Designing a nanobody against a PRC-barrel protein

The target is a PRC-barrel domain-containing protein from Bacillota: MLKITDLQSKEVVNVQTGKRLGMLGDVDINLSTGMIESLIISNSGRMLGMFGKDDEMVIPWNQIAKIGTDVILVYVYGQDA

The starting nanobody, numbered sequentially along its chain, is: QVQLVESGGGLVQAGGSLRLSCAASGSTSSILIVGWYRQAPGKERELVAAINYREGSTYYADSVKGRFTISRDNAKNTVYLQMNSLKPEDTAVYYCAAIDEDDLSSYWGQGTQVTVSS

Here is the predicted structure of the unmutated complex.
């Protein structure tokens, strides 16, 4: 059983480029099914040192390649992440 | 576990070149991605270049495209950053970082200083 707080401790990384996209900030859940539809990635830093607090990225659940100890690998299509 | 050791930093005049090395040891057979990062005093650490071992693809930050080249020597378990046409704004501590594909653990080196004088 994976908790949301476990996901929040991990860096989200573009699997194709190795670019760090940020940390999990939120999730979108389909209330009809109870399923996670997407991850909301924020570049808002880990503590008080917030930078670029206006950019969020939405990663559909099916674009997750792998979830590991320190990193969530994702595919990003059509735009520079 | 993976250990990363950077080398090749130093003082160089603007317009000059340096080659950084990131030597990996330990359980290196499952390394997936190696990236070079840099951090100047008072600034956030930024990704400079990365190489994906499985796909062979590379990434470069816009500020270094055309000047820096990331490459890999499989026999030596070493990733290089060739830095050409150096500018004073390239002055920073440069770090390499690796992501292991088996468990997606992240490892960091201790960094090497690059100073570009005008």
């Amino acid at each position: 059983m994976l908790k949301i707080t476990d996901l929040q401790s991990k860096e989200v990384v573009n699997v194709q480029t190795g670019k760090r996209l940020g940390m999990l900030g939120d999730v979108d859940i389909n209330l009809s099914t109870g399923m996670i539809e997407s991850l909301i990635i924020s570049n808002s830093g880990r503590m008080l040192g917030m930078f670029g607090k206006d950019d969020e990225m939405v990663i559909p659940w099916n674009q997750i390649a792998k979830i590991g100890t320190d990193v969530i690998l994702v595919y990003v299509y059509g735009q520079d992440a | 576990q993976v250990q990363l050791v950077e080398s090749g930093g130093g003082l160089v005049q603007a317009g000059g070149s340096l080659r950084l090395s990131c030597a990996a040891s330990g359980s290196t057979s499952s390394i997936l991605i190696v990236g070079w990062y840099r951090q100047a005093p008072g600034k956030e650490r930024e990704l400079v270049a990365a190489i994906n071992y499985r796909e062979g693809s590379t990434y470069y930050a816009d500020s270094v495209k055309g000047r820096f080249t990331i490459s890999r020597d499989n026999a030596k378990n070493t990733v290089y950053l060739q830095m050409n046409s150096l500018k004073p704004e390239d002055t920073a501590v440069y770090y390499c970082a690796a992501i292991d594909e088996d468990d997606l653990s992240s490892y960091w080196g201790q960094g090497t200083q690059v100073t570009v004088s005008s």

All structures and binding outcomes here come from computation, and none has been measured.

1. Q: What do A50H, N52L and D103S do to the starting nanobody, our first reference?
A: They are predicted to destabilize the complex severely. In the reference, binder N52 hydrogen-bonds to the backbone of target V15, A50 grazes target T17 and G18, and D103 bonds to target T69. Leucine has no polar side-chain group and histidine needs more room than alanine, but with no reliable model of the new complex, these are only possible causes.

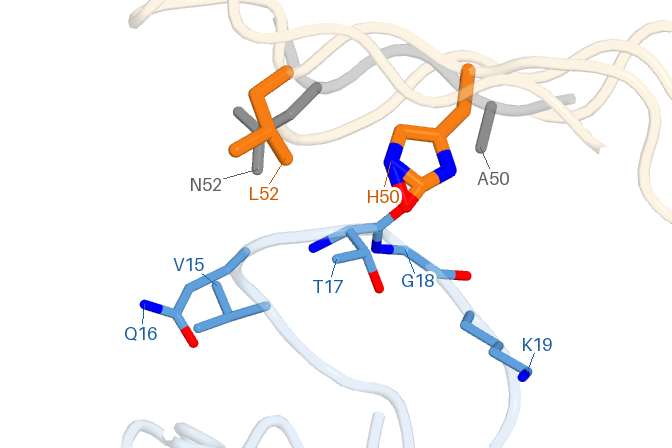
Binder swaps N52L and A50H beside target V15 to K19, with old side chains gray, new ones orange and target residues blue. Only one of the repeated predictions is pictured each time, with dashes for its possible hydrogen bonds; a bond that most other predictions lack is treated as absent in the text.

2. Q: How does a candidate with I33V and S57E fare?
A: Predicted binding is much weaker. Binder I33 in CDR1 originally rests against target G18, while S57 in CDR2 hydrogen-bonds to the backbone of target Q16. Valine may fall short, and the longer, charged glutamate may fit poorly, though their placement is uncertain.

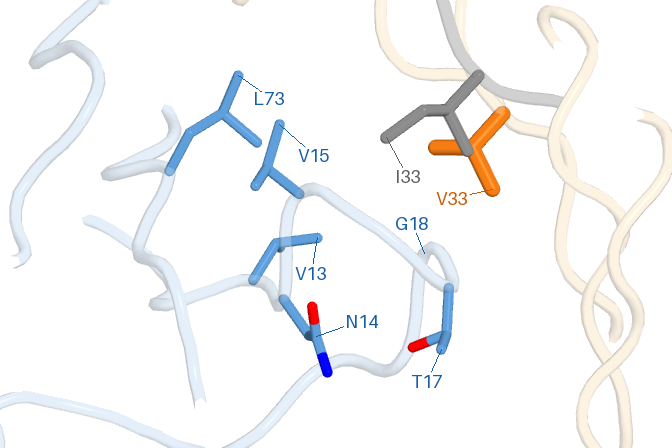
Binder swap I33V with target V13, V15, T17, G18 and L73.

3. Q: What follows from combining I33F, I99R and D103Y?
A: The result is a large predicted loss, with no clear binding arrangement. Binder I99 normally lies against target V13 and V71, so arginine would bring a charge to a nonpolar patch. The aromatic rings introduced near target G18 and T69 could also contribute.

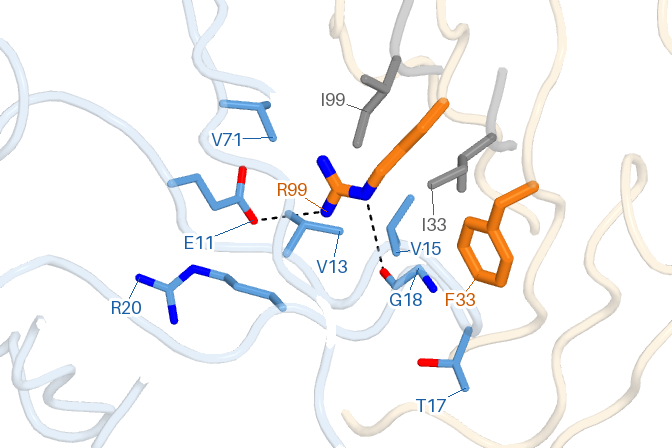
Binder swaps I99R and I33F with target V13, G18, V71 and their neighbors.

4. Q: Suppose the binder takes Y59W, L104Q and S106G?
A: This is expected to reduce affinity sharply. In the reference, L104 nestles among target K66, G68, V71 and L73, Y59 leans on target K19, and S106 meets target D70. The new contacts cannot be established, but polar glutamine plausibly suits the leucine site poorly, and glycine may loosen CDR3.

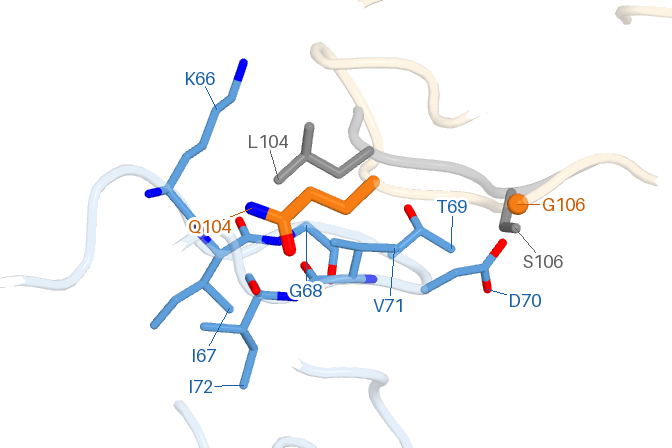
Binder swaps L104Q and S106G, overlaid on the reference pose, with target K66 to I72.

5. Q: What is the effect of N52Y, Y59K and S106K?
A: Predicted binding weakens greatly, and the candidate has no dependable placement. Tyrosine replaces the compact amide that bonds to target V15, and lysine at binder position 59 would put a positive charge beside target K19. Either might hurt, and the effect of S106K cannot be separated from theirs.

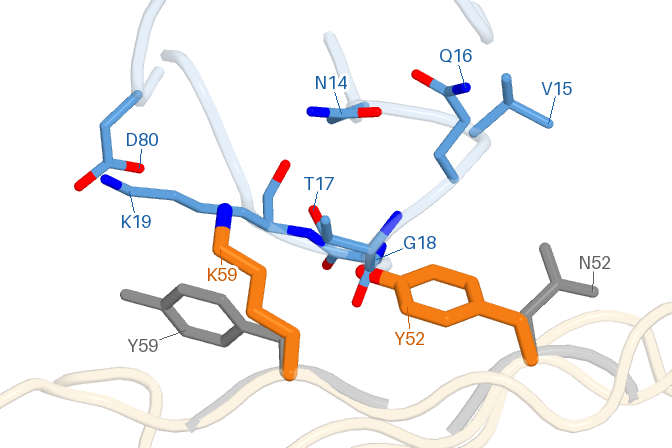
Binder swaps N52Y and Y59K, superimposed on the reference pose, with target V15, Q16, K19 and D80.

6. Q: How do Y59L and E101V compare with the reference?
A: They bring a steep predicted loss. Leucine lacks the broad ring that binder Y59 lays against target K19. Binder E101 bonds to target K66 through its backbone, which valine could in principle still do. The modelled complex is too uncertain to show which swap matters.

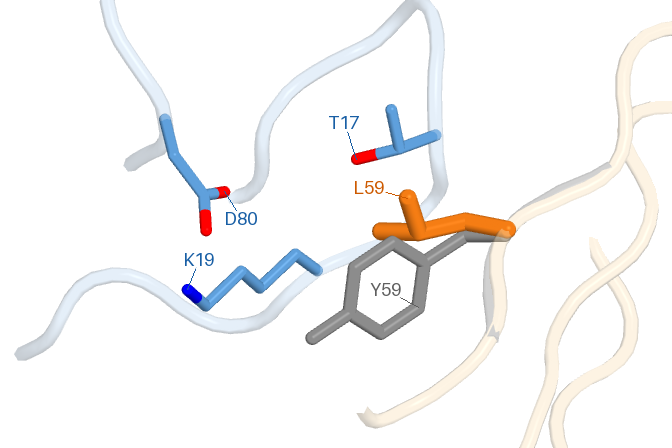
Binder swap Y59L, placed on the reference pose, with target T17, K19 and D80.

7. Q: What happens when CDR3 receives I99V, L104M and S106N?
A: The trio is predicted to destabilize the complex greatly, leaving no trustworthy pose. Valine shortens the side chain covering target V13 and V71, methionine replaces the branched leucine beside target L73, and asparagine alters the contact with target D70. These chemically mild changes suggest that shape matters here as well as hydrophobicity.

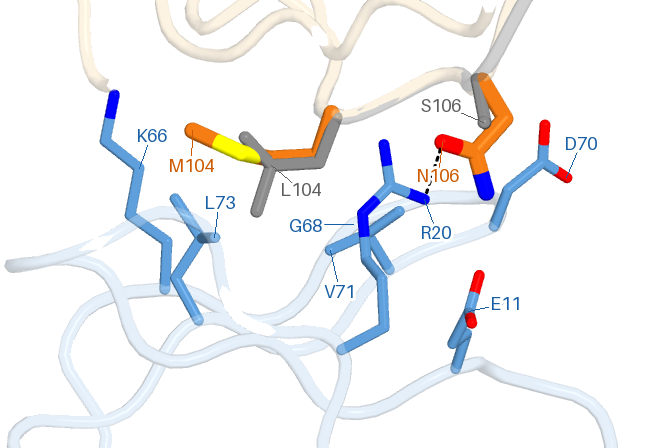
Binder swaps L104M and S106N with target E11, K66, D70, V71 and L73.

8. Q: What do R54Y and S57T do in CDR2?
A: Predicted binding is stronger, and both swaps enter the reference. Binder T57 keeps the hydrogen bond that serine makes to the backbone of target Q16, while position 54 has no lasting target contact before or after. The contacts do not explain the gain, although branched threonine might steady the local backbone.

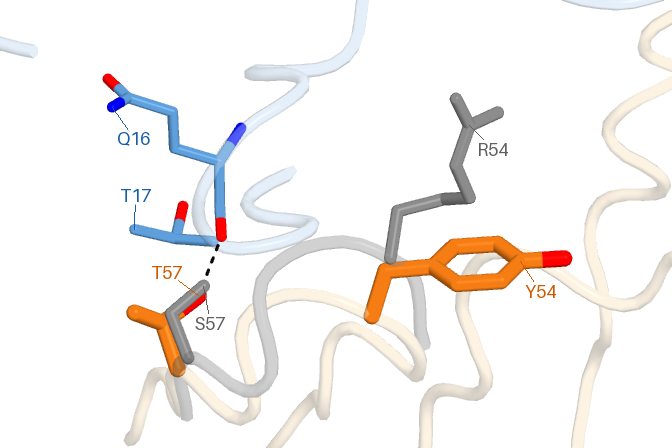
Binder swaps S57T and R54Y with target Q16 and T17.

9. Q: How does this reference respond to N52Y, D103Q and S106M?
A: Expected affinity falls a long way. Binder N52 now touches target Q16 besides bonding to the V15 backbone, a fit that bulky tyrosine may not reproduce. The other swaps alter residues contacting target T69 and D70, and without a credible structure the cause stays open.

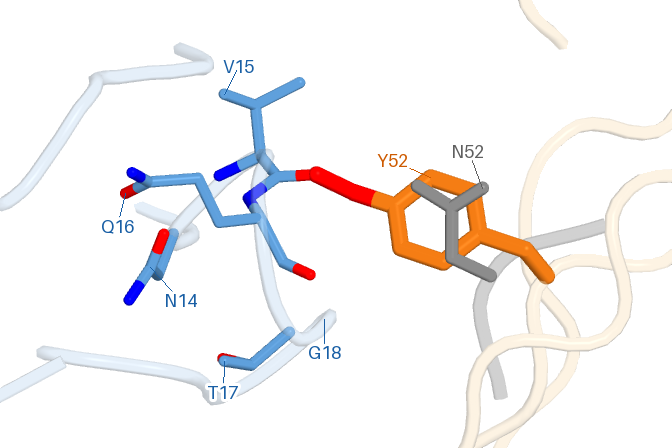
Binder swap N52Y with target N14 to G18.

10. Q: What comes of pairing D103T with S105T?
A: A large predicted loss results, and the binding geometry is unresolved. In the reference, D103 hydrogen-bonds with target T69, while S105 only brushes target T69 and D70. Threonines on both sides of binder L104 might change the shape that CDR3 prefers.

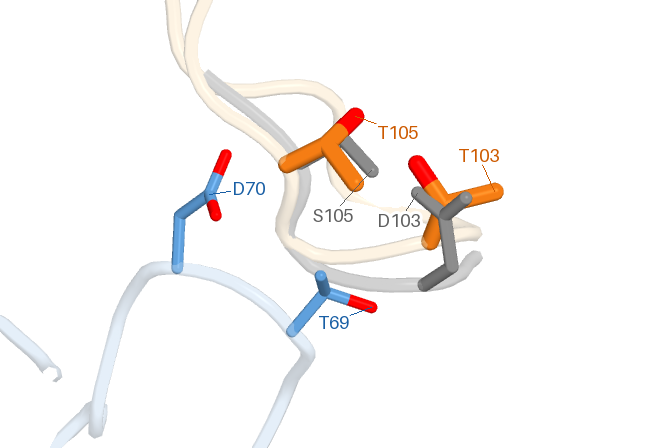
Binder swaps D103T and S105T with target T69 and D70.

11. Q: What about D103T and S105T together with S106R?
A: This combination is expected to enhance affinity, and all three swaps pass into the reference. Binder R106 keeps serine's packing and backbone hydrogen bond with target D70 and adds a salt bridge to target E11. Binder T103 retains only the backbone-to-backbone bond with target T69, and T105 stays peripheral. Since S106R alone separates this candidate from the previous one, it earns the credit, probably because its long, positive side chain reaches the glutamate.

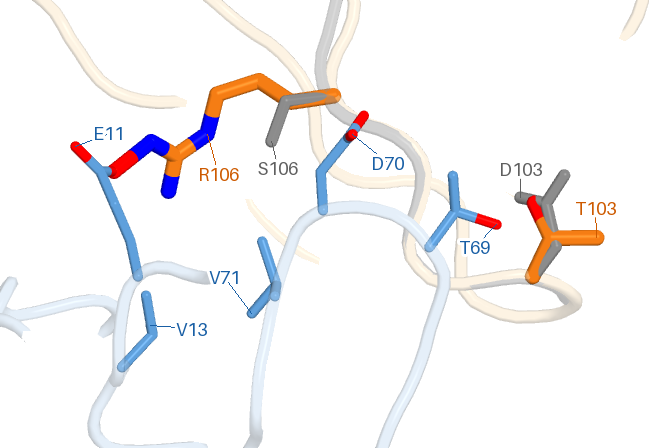
Binder swaps S106R and D103T with target E11, T69 and D70.

12. Q: Where do N52Y, I99V and R106P lead?
A: Predicted binding is far weaker, with no convincing bound model. Proline cannot form the salt bridge to target E11, and it lacks a backbone NH to donate a hydrogen bond. The candidate also gives up the amide facing target V15 and trims the side chain on target V13 and V71, so several causes are plausible.

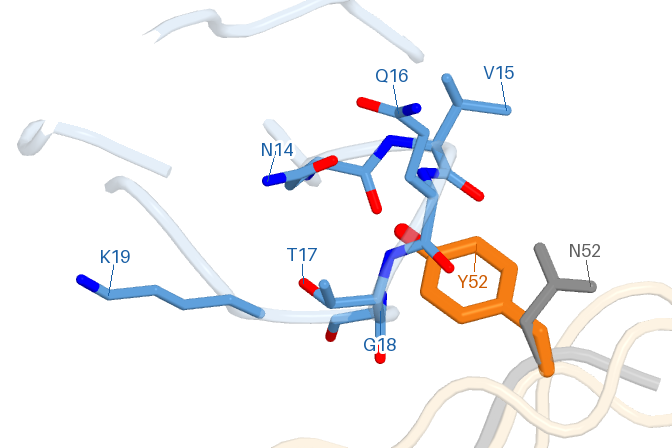
Binder swap N52Y, overlaid on the reference pose, with target N14 to K19.

13. Q: How does the complex take A50S, I51L and L104P?
A: These swaps are predicted to destabilize it heavily. Binder P104 still touches target K66, G68 and L73, but loses leucine's packing on V71 and its backbone bonds with D70 and V71, a likely cost of proline's ring. Binder S50 bonds to the backbone of target T17 where alanine rests on G18, and L51 makes no steady contact. Elsewhere, binder L47, T57 and Y59 lose contacts with target R20, Q16 and K19, respectively, and new ones from binder I33 and Y37 apparently fail to compensate.

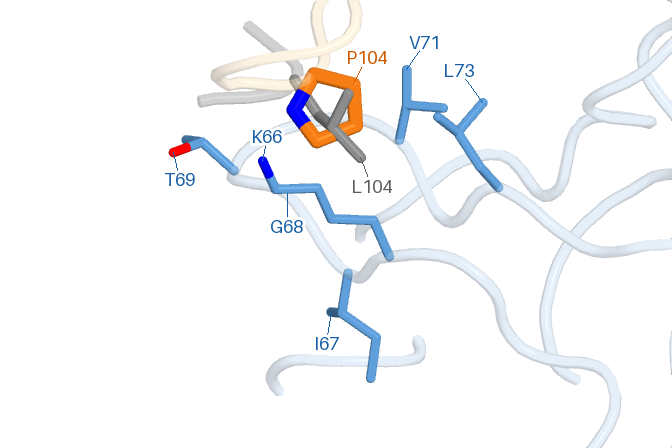
Binder swap L104P with target K66, G68, V71 and L73.

14. Q: What is the outcome of E55S, Y59R and E101Y?
A: It is a large predicted loss. In the reference, E55 only skims target Q16 and E101 uses its backbone to meet target K66. That makes Y59R a reasonable suspect, since it trades a ring against target K19 for a like charge, but no reliable structure confirms this.

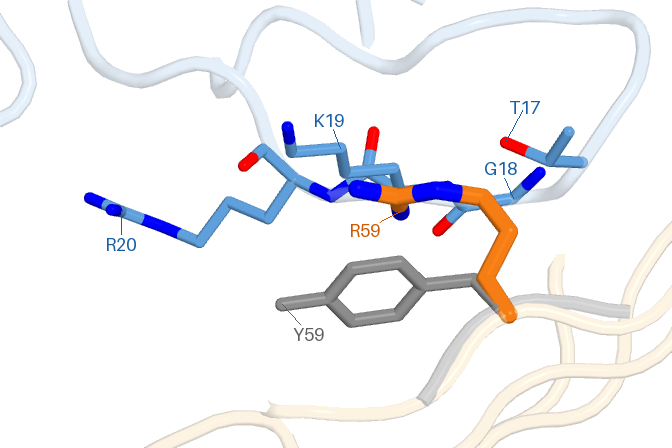
Binder swap Y59R, superimposed on the reference pose, with target T17 to R20.

15. Q: What if the binder carries Y53L, E101K and T103D?
A: The set is predicted to stabilize the complex, and the candidate becomes the reference. Restoring binder D103 recovers the additional hydrogen bond with target T69, K101 keeps the backbone bond to target K66, and position 53 still has no stable contact. Binder I33 gains packing on target V15, while L104 loses its backbone bond with target V71. The restored aspartate may help, but no swap is tested alone.

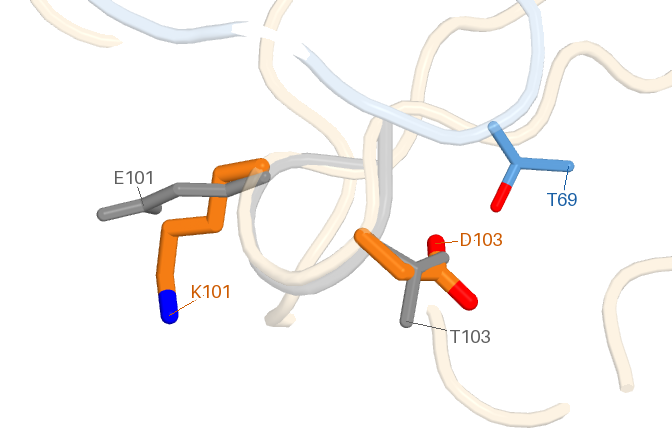
Binder swaps T103D and E101K with target T69.

16. Q: How do I51L, Y59K and R106K fare together?
A: They are expected to reduce affinity greatly. Binder K106 preserves the salt bridge to target E11, and position 51 still just grazes target T17. Binder K59 touches target K19, as tyrosine does, and bonds to the backbone of target A81, but it brings a positive charge close to K19. That repulsion is a likely cost, alongside the lost packing of binder I33 on target V15 and binder L47 on target R20.

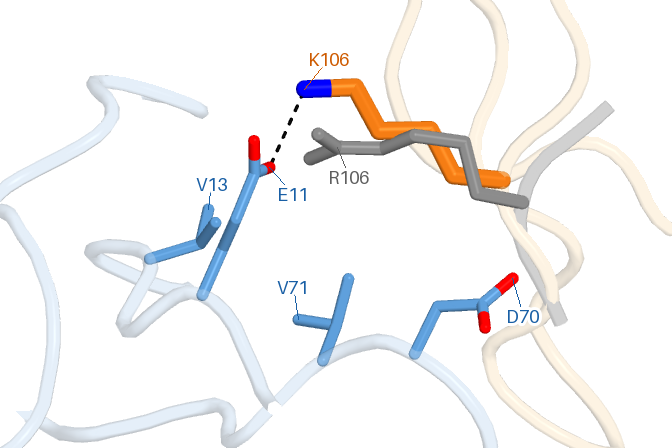
Binder swap R106K with target E11, V13, D70 and V71.

17. Q: What results from I33S, N52Y and T58D?
A: Predicted binding is much weaker, and the nanobody's position is uncertain. Serine removes the hydrophobic bulk that binder I33 sets against target V15 and G18, while D58 adds charge near target T17. N52Y again accompanies a loss, suggesting that the small amide matters, although it is never the only swap.

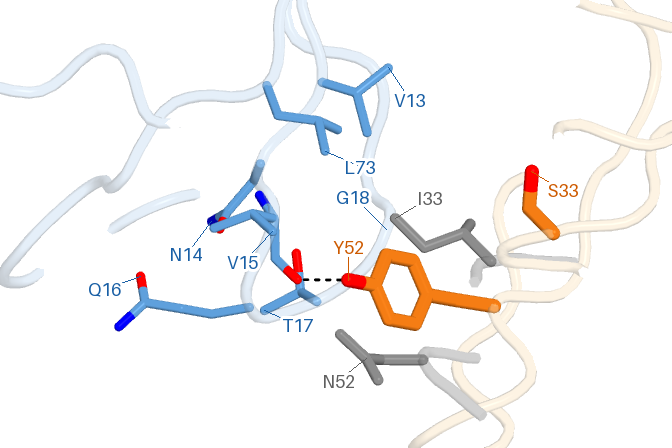
Binder swaps N52Y and I33S with target V13 to G18 and L73.

18. Q: What do I51R, T57A and Y59R bring?
A: They bring a predicted loss. Binder R51 gains a backbone bond with target T17, and A57 rests on T17 but lacks the hydroxyl that bonds to target Q16. Binder R59 reaches the backbone of target A81 and stays against K19, again pairing like charges. Binder I33 and L47 also lose their packing on target V15 and R20, so the new bonds seem to be outweighed.

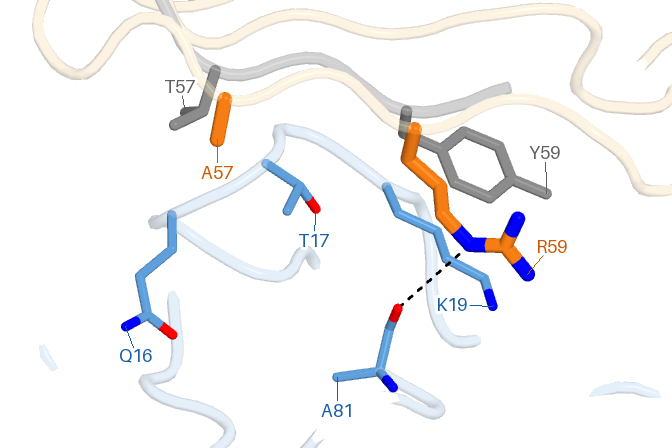
Binder swaps Y59R and T57A with target Q16, T17, K19 and A81.

The best design overall is candidate 15, with far stronger predicted binding than the start. It carries Y53L, R54Y, S57T, E101K, S105T and S106R: QVQLVESGGGLVQAGGSLRLSCAASGSTSSILIVGWYRQAPGKERELVAAINLYEGTTYYADSVKGRFTISRDNAKNTVYLQMNSLKPEDTAVYYCAAIDKDDLTRYWGQGTQVTVSS

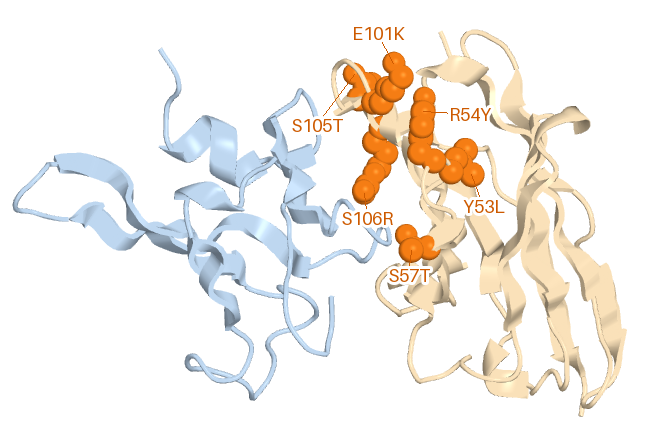
The whole final complex, with the target pale blue, the binder pale orange and side chains that differ from the start as orange spheres.

Against this target, the predictions favor a CDR3 with branched hydrophobic side chains: I99 on target V13 and V71, and L104 among target K66, I67, G68, V71 and L73. Around them, the backbone of binder residues 101 to 104 hydrogen-bonds with target K66, T69 and D70. Position 101 accepts either charge, and aspartate at 103 bonds more fully than threonine. Arginine at 106, reaching target E11, is the best-supported single improvement.

Along the target's V15 to R20 loop, they favor hydrophobic binder residues I33 and L47, a small A50, an amide at 52 and a small hydroxyl side chain at 57 to meet the target backbone, and tyrosine at 59 against target K19. Binder E44 adds a framework contact with target R46. The models argue against positive charge at binder position 59, bulk at 52, proline at 104 or 106, and reshaping I99 or L104, though each warning rests on candidates with several swaps.